Student: The target is CD209 antigen-like protein E from Cyprinoidei: MKNWSDSRQFCRDHGADLVIIKSKEKQSRVYSFIKENMGVSVWIGLSDIEIEGNMKWVDNSPLKEGFWLKGEPNDNGGNEDCVLMNTNPDLNNWNDISCSEKGRILCE

The starting nanobody, numbered sequentially, is: QVQLQESGGGLVQAGGSLRLSCAASGNISIIYFMGWYRQAPGKEREFVAGISVFGPKYADSVKGRFTISRDNAKNTVYLQMNSLKPEDTAVYYCAAFLVFSESPYWGQGTQVTVSS

Backbone model:
């Protein structure tokens, strides 16, 4: 398991990047993969590292629609937030946490 | 455990075509990404093309000339290489990325030589 930046670098070192999710269809496909094959939370390619409070995908596009857990995103004075997708069967299962936390890698 | 076997390399004239194959055996349901990489003498290994459950990805240097595909029935990933150039000369390696592994699995490599 790695923090967000190291996870991204692992993907990028191999010509990939962290998974991006810009549609409900993609959200469902990613969820099905992690539920069936991993059973754990994964990093997705979304953070506010560049500009605090401004979530951006690793392809530099802005976040439009998110699939957040109830009550998320939540940044009570924290710096740098990164996004995990958990295995909650409700397809609103993203959580923003510190980028220094450790998570599993999913490259695409 | 996943084992990878590359094939399809060889000698070809510039402008020609080759199709590389990477046959995977073992538990391929835990593979989330497979990629082709190449290494020319004295250079670092570089990404060529990859494929995940979410689609293909290509290095800029091969986009439009190379096509990656997967045959699930044969557990095989292919790299169709068209319009080959001498600069494409390298050993080509297949790699598989597993959901819980800290590093990818690599094949032995197959030589591709493009003569002018």
């Amino acid at each position: 398991m790695k923090n967000w930046s190291d996870s991204r670098q692992f993907c990028r070192d191999h010509g990939a990047d962290l998974v991006i999710i810009k549609s409900k269809e993609k959200q469902s496909r990613v969820y099905s993969f992690i539920k069936e094959n991993m059973g754990v939370s994964v990093w997705i390619g979304l953070s506010d590292i560049e500009i605090e409070g401004n979530m951006k995908w690793v392809d530099n596009s802005p976040l439009k629609e998110g699939f957040w857990l109830k009550g998320e995103p939540n940044d009570n004075g924290g710096n740098e937030d990164c996004v995990l997708m958990n295995t909650n069967p409700d397809l609103n299962n993203w959580n923003d946490i510190s980028c220094s936390e450790k998570g599993r890698i999913l490259c695409e | 455990q996943v084992q990878l076997q590359e094939s399809g390399g060889g000698l070809v004239q510039a402008g020609g075509s080759l199709r590389l194959s990477c046959a995977a055996s073992g538990n391929i349901s835990i593979i989330y990404f497979m990629g082709w990489y190449r290494q020319a003498p004295g250079k670092e290994r570089e990404f060529v093309a990859g494929i995940s459950v979410f689609g293909p990805k290509y290095a800029d240097s091969v986009k439009g000339r190379f096509t990656i595909s997967r045959d699930n029935a044969k557990n095989t990933v292919y790299l169709q290489m068209n319009s080959l150039k001498p600069e494409d000369t390298a050993v080509y390696y297949c790699a598989a990325f597993l959901v819980f592994s800290e590093s990818p699995y690599w094949g032995q490599g197959t030589q591709v030589t493009v003569s002018s």

Tutor: All structures and outcomes here come from computation, not from experimental measurement.

Student: What does F100->G do?

Tutor: F100, in the binder's CDR3, rests against target M38 and R104. The swap is a predicted loss. Glycine only grazes R104, probably because no side chain remains to cover that patch.

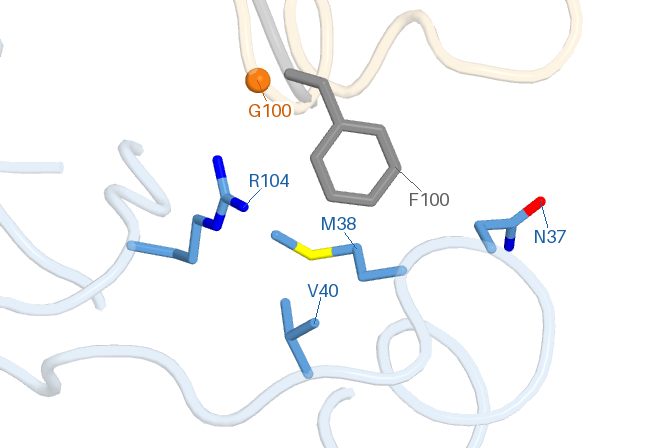
F100->G near target M38 and R104, with the old side chain gray, the new one orange and target residues blue. Here and below, any dashes link polar atoms that lie close in one sampled model; the discussion ignores those that don't recur across predictions.

Student: What about F100->L + P104->G?

Tutor: Besides that ring, this replaces CDR3's P104, which brushes target F10 and H14. Predicted affinity is much lower. Leucine keeps R104 but loses M38, and glycine has no steady contact. Despite new contacts elsewhere, less coverage and a looser loop may both hurt.

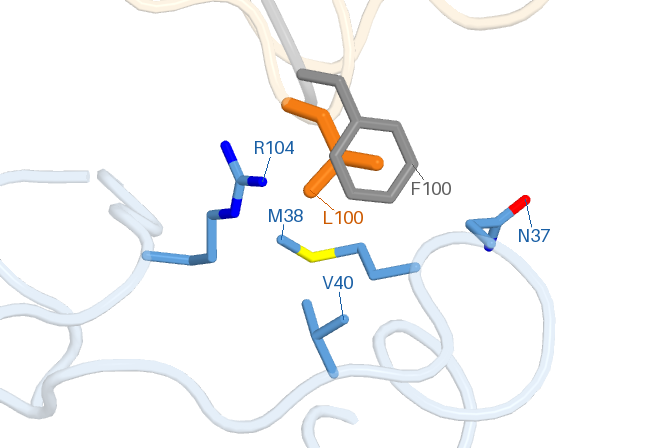
F100->L beside target M38, V40 and R104.

Student: And E102->D + P104->A?

Tutor: CDR3's E102 just skims target M1, K2 and F10, and P104 sits lightly by F10 and H14. The design ranks worse. Yet aspartate hydrogen-bonds to M1's backbone and lies against K2, while alanine keeps proline's light contacts, so the contacts don't explain it.

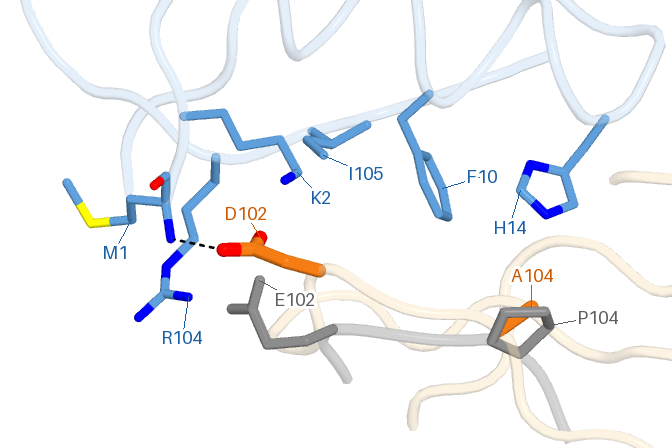
E102->D + P104->A with target M1, K2, F10 and H14.

Student: How does P104->A fare alone?

Tutor: Replacing that lightly touching proline is predicted to impair binding. Alanine only brushes target H14. Other contacts shift: binder V53 and F54 lose target R29, and binder F97 trades F10 for C107. In this background, proline may help position the nanobody.

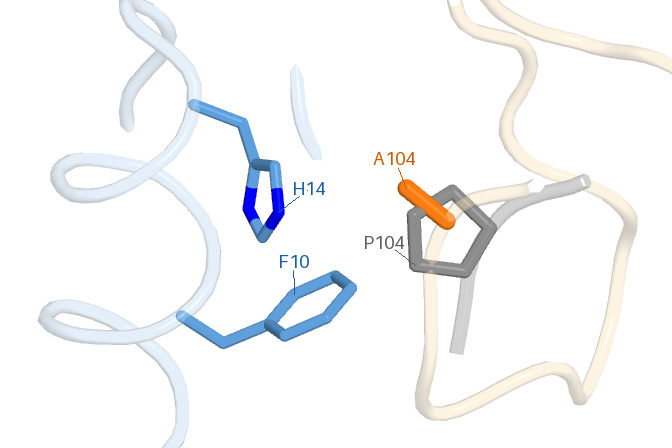
P104->A next to target F10 and H14.

Student: What happens with F97->Y?

Tutor: F97, in CDR3, sits against target F10 and H14. The variant is expected to be a much weaker binder, and it has no reliable pose. Tyrosine adds only a hydroxyl, so the site may lack room or a partner for that polar tip.

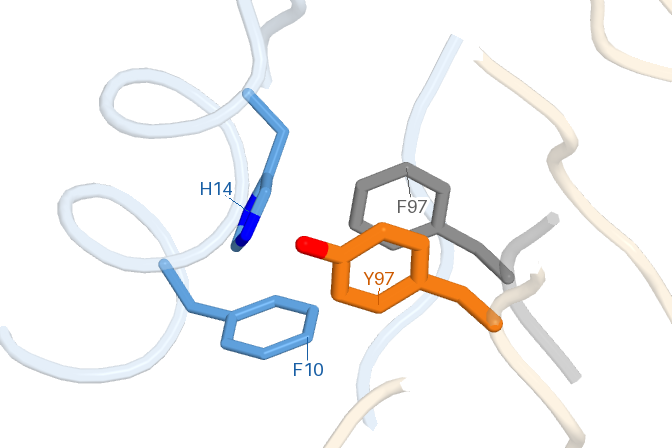
F97->Y by target F10 and H14.

Student: What about F33->M + V99->Y?

Tutor: The binder's F33, in CDR1, covers target A16 and E108. V99, in CDR3, meets the target's own F33 and M38. The pair brings a large predicted loss, with no dependable placement. Tyrosine might crowd valine's space, or methionine might replace the flat ring poorly.

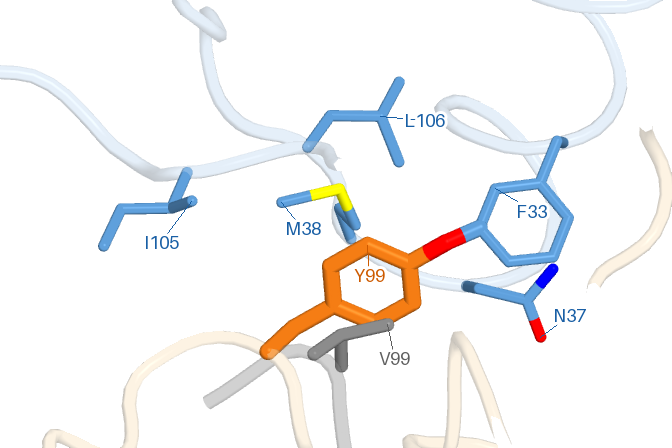
V99->Y near target F33, N37 and M38.

Student: And F33->L + V99->H?

Tutor: The same residues change, one over target A16 and E108, the other against target F33 and M38. This ranks far worse, and its pose is uncertain. A polar histidine seems ill suited to those greasy neighbors, but leucine could also be responsible.

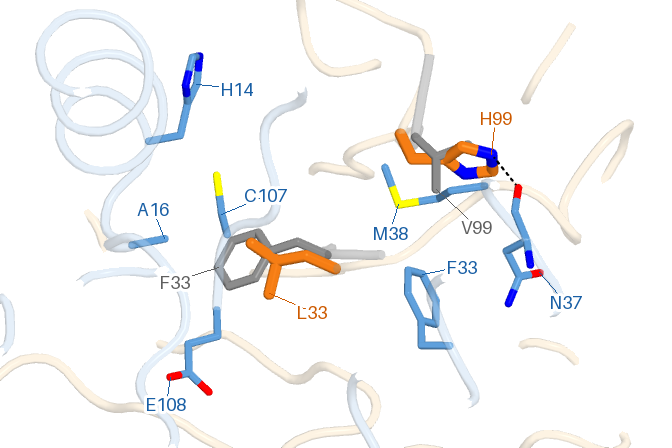
V99->H + F33->L among target A16, F33, M38 and E108.

Student: How about F54->L + V99->L?

Tutor: F54, in CDR2, nestles among target V19, K26, R29, V30, L106 and E108, while V99 meets target F33 and M38. Predicted affinity drops sharply, and no convincing pose emerges. Both swaps stay hydrophobic, suggesting that shape matters at one or both sites.

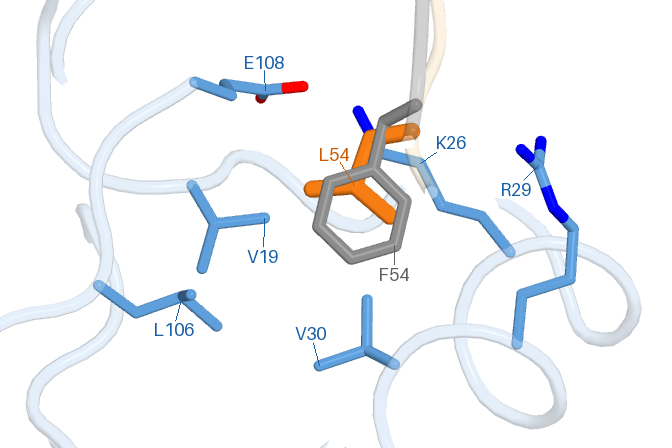
F54->L amid target V19, K26, R29, V30, L106 and E108.

Student: What does K57->W do?

Tutor: CDR2's K57 lies along target G15 and A16, hydrogen-bonding to G15's backbone. The swap is predicted to impair binding severely, leaving no trustworthy pose. A broad, rigid ring probably cannot reach the backbone as a slender, flexible lysine does.

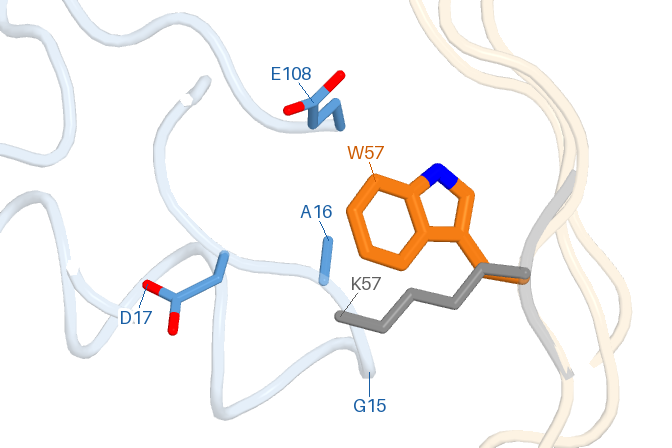
K57->W, overlaid on the earlier design's pose, near target G15 and A16.

Student: And K57->R?

Tutor: This replaces the same lysine, with its bond to target G15. It is a predicted gain, and becomes the best design so far. Arginine stays against A16 and hydrogen-bonds to E108's backbone instead. Its longer reach and positive charge plausibly suit a spot near acidic D17 and E108.

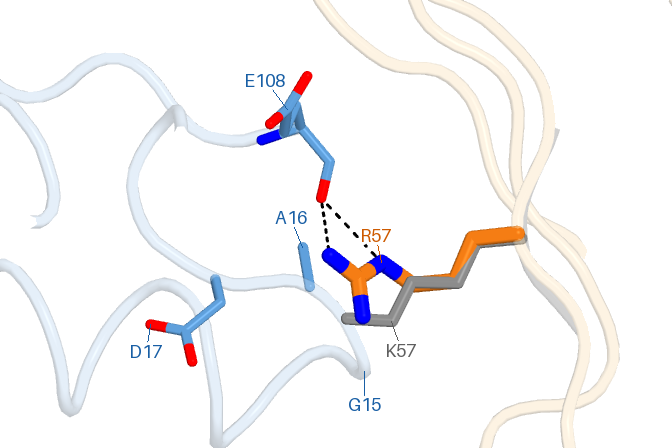
K57->R with target G15, A16, D17 and E108.

Student: With R57 kept, what does F100->G do?

Tutor: The ring now covers target M38, V40 and R104. Without it, the design is expected to be a weaker binder than the best so far. Only a faint touch on R104 remains, again suggesting that this patch needs a substantial side chain.

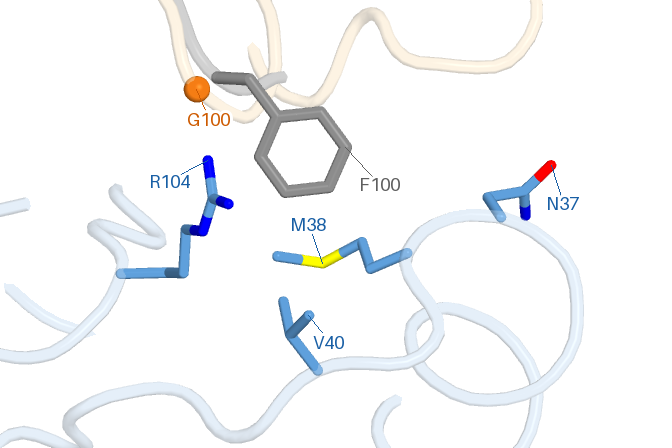
F100->G beside target M38, V40 and R104.

Student: And E102->D + P104->A in this background?

Tutor: E102 skims target M1, K2 and F10, while P104 now leans on H14. The result is a large predicted loss. Aspartate meets K2 and alanine retains H14, but binder F97 gains target C107 as F54 loses R29. That shift may contribute.

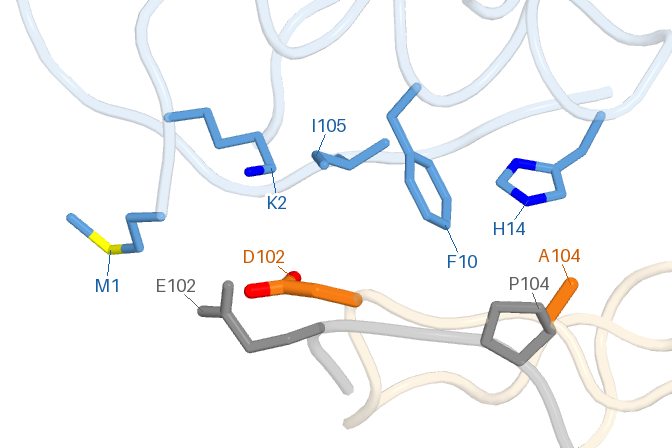
E102->D + P104->A near target M1, K2, F10 and H14.

Student: What about F54->Y + F97->T?

Tutor: F54 sits among target V19, K26, R29, V30 and L106, and F97 against F10 and H14. The design ranks far worse and cannot be placed reliably. Each swap brings a hydroxyl into a largely nonpolar contact, and threonine is much smaller, so either could be costly.

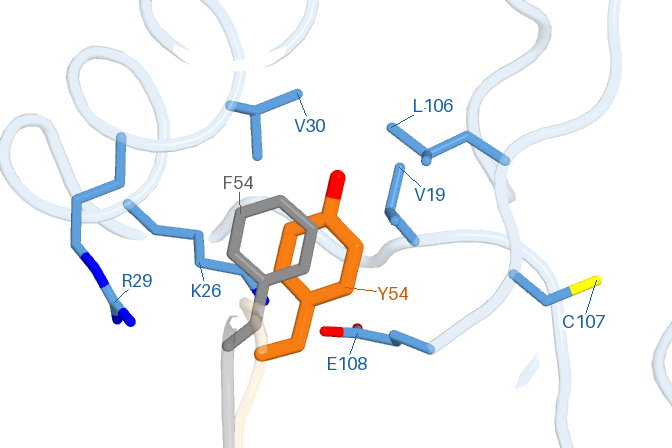
F54->Y, overlaid on the earlier design's pose, among target V19, K26, R29, V30 and L106.

Student: How does R57->H + E102->D fare?

Tutor: R57 touches target A16 and bonds to E108's backbone, and E102 grazes M1, K2 and F10. Predicted affinity is far lower. Histidine keeps the backbone bond but leaves A16, aspartate barely engages, and binder V53 loses its bond to target R29. Losing arginine's length and charge may matter, though two residues changed.

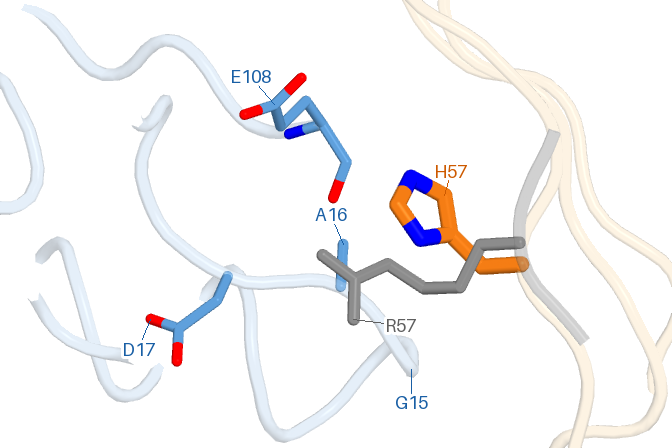
R57->H by target A16 and E108.

Student: And F33->V + S52->P?

Tutor: Binder F33 covers target A16 and E108, and CDR2's S52 also touches E108. Together the swaps are predicted to impair binding greatly, with no credible pose. Valine may cover too little, or proline may distort CDR2.

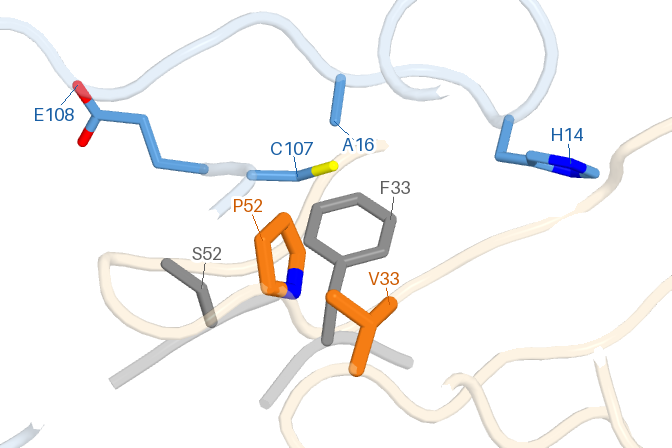
F33->V + S52->P near target A16 and E108.

Student: What does E102->D do alone?

Tutor: Shortening the glutamate that skims target M1, K2 and F10 gives a predicted loss. Aspartate bonds to M1's backbone and binder R57 adds a bond to G15's, but binder F100 loses target R104. Perhaps that packing outweighs the added hydrogen bonds.

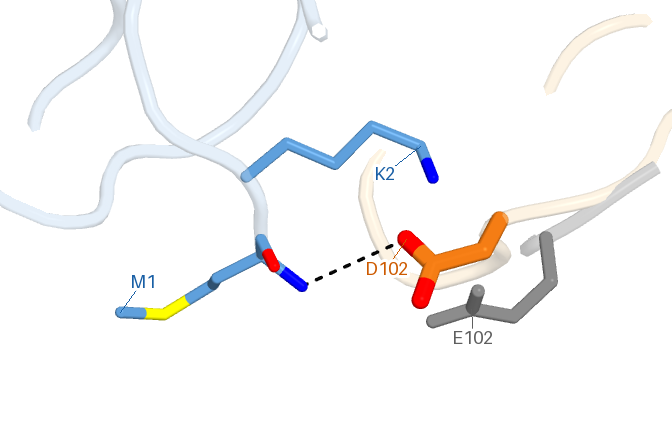
E102->D beside target M1 and K2.

Student: What about F97->L + E102->D?

Tutor: This pairs the same glutamate swap with replacing the ring against target F10 and H14. It is predicted to improve binding, making it the best design so far. Leucine keeps both neighbors and adds C107, while aspartate only brushes K2 and F10. Since E102->D alone ranks worse, leucine likely drives the gain, its branched, nonpolar shape perhaps fitting better than a ring.

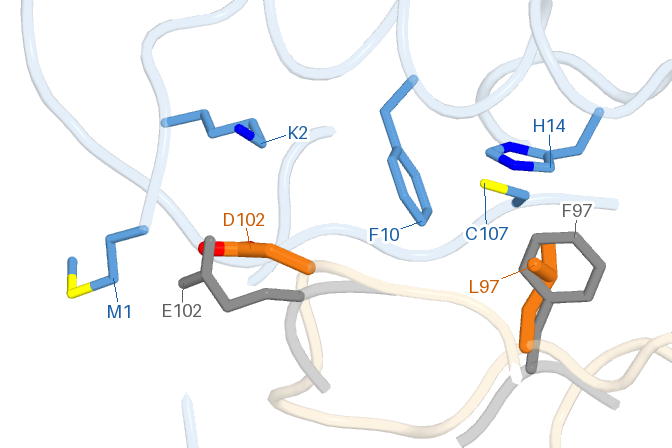
F97->L + E102->D with target K2, F10, H14 and C107.

Student: Keeping those, what does M34->T + P104->A do?

Tutor: M34, in CDR1, makes no lasting target contact, and P104 leans on target H14. The design ranks better, so both swaps stay. Threonine makes no lasting contact either, and alanine keeps H14, so the contacts offer no explanation. P104->A ranks worse in earlier backgrounds, so threonine or the altered CDR3 may change its effect.

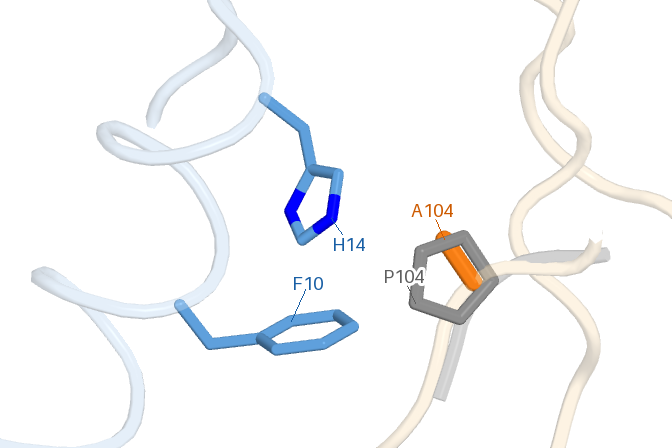
P104->A alongside target F10 and H14.

Student: Which design is best overall?

Tutor: That one, carrying M34->T + K57->R + F97->L + E102->D + P104->A. It ranks far better than the start, with a confidently predicted interface: QVQLQESGGGLVQAGGSLRLSCAASGNISIIYFTGWYRQAPGKEREFVAGISVFGPRYADSVKGRFTISRDNAKNTVYLQMNSLKPEDTAVYYCAALLVFSDSAYWGQGTQVTVSS

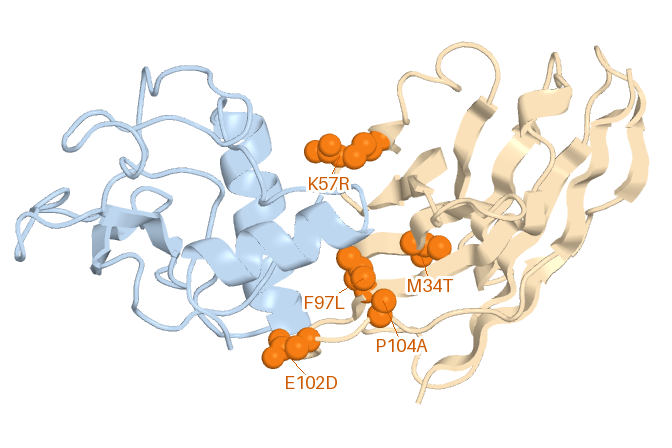
The final complex, target pale blue and binder pale orange, with side chains that differ from the start as orange spheres.

Student: So what does this target want from a binder?

Tutor: The predictions favor nonpolar packing supported by hydrogen bonds to the target's backbone. Binder F54 fills the site around target V19, V30 and L106, binder F33 covers A16 and E108, and V99 meets target F33 and M38. Every design changing these ranks far worse, although always through paired swaps. Unchanged binder residues add support: Y32 against target L106 and C107, Y37 bonding to H14, and V53 to R29.

On the binder, the predictions also favor a large hydrophobic residue at 100, over target M38, V40 and R104; leucine at 97, against F10, H14 and C107; and a long, positive arginine at 57, reaching E108's backbone. They argue against glycine at 100, tyrosine at 97 and tryptophan at 57. D102 and A104 appear in the best design, but each is a predicted loss when tried alone, so they should be judged with their accompanying swaps.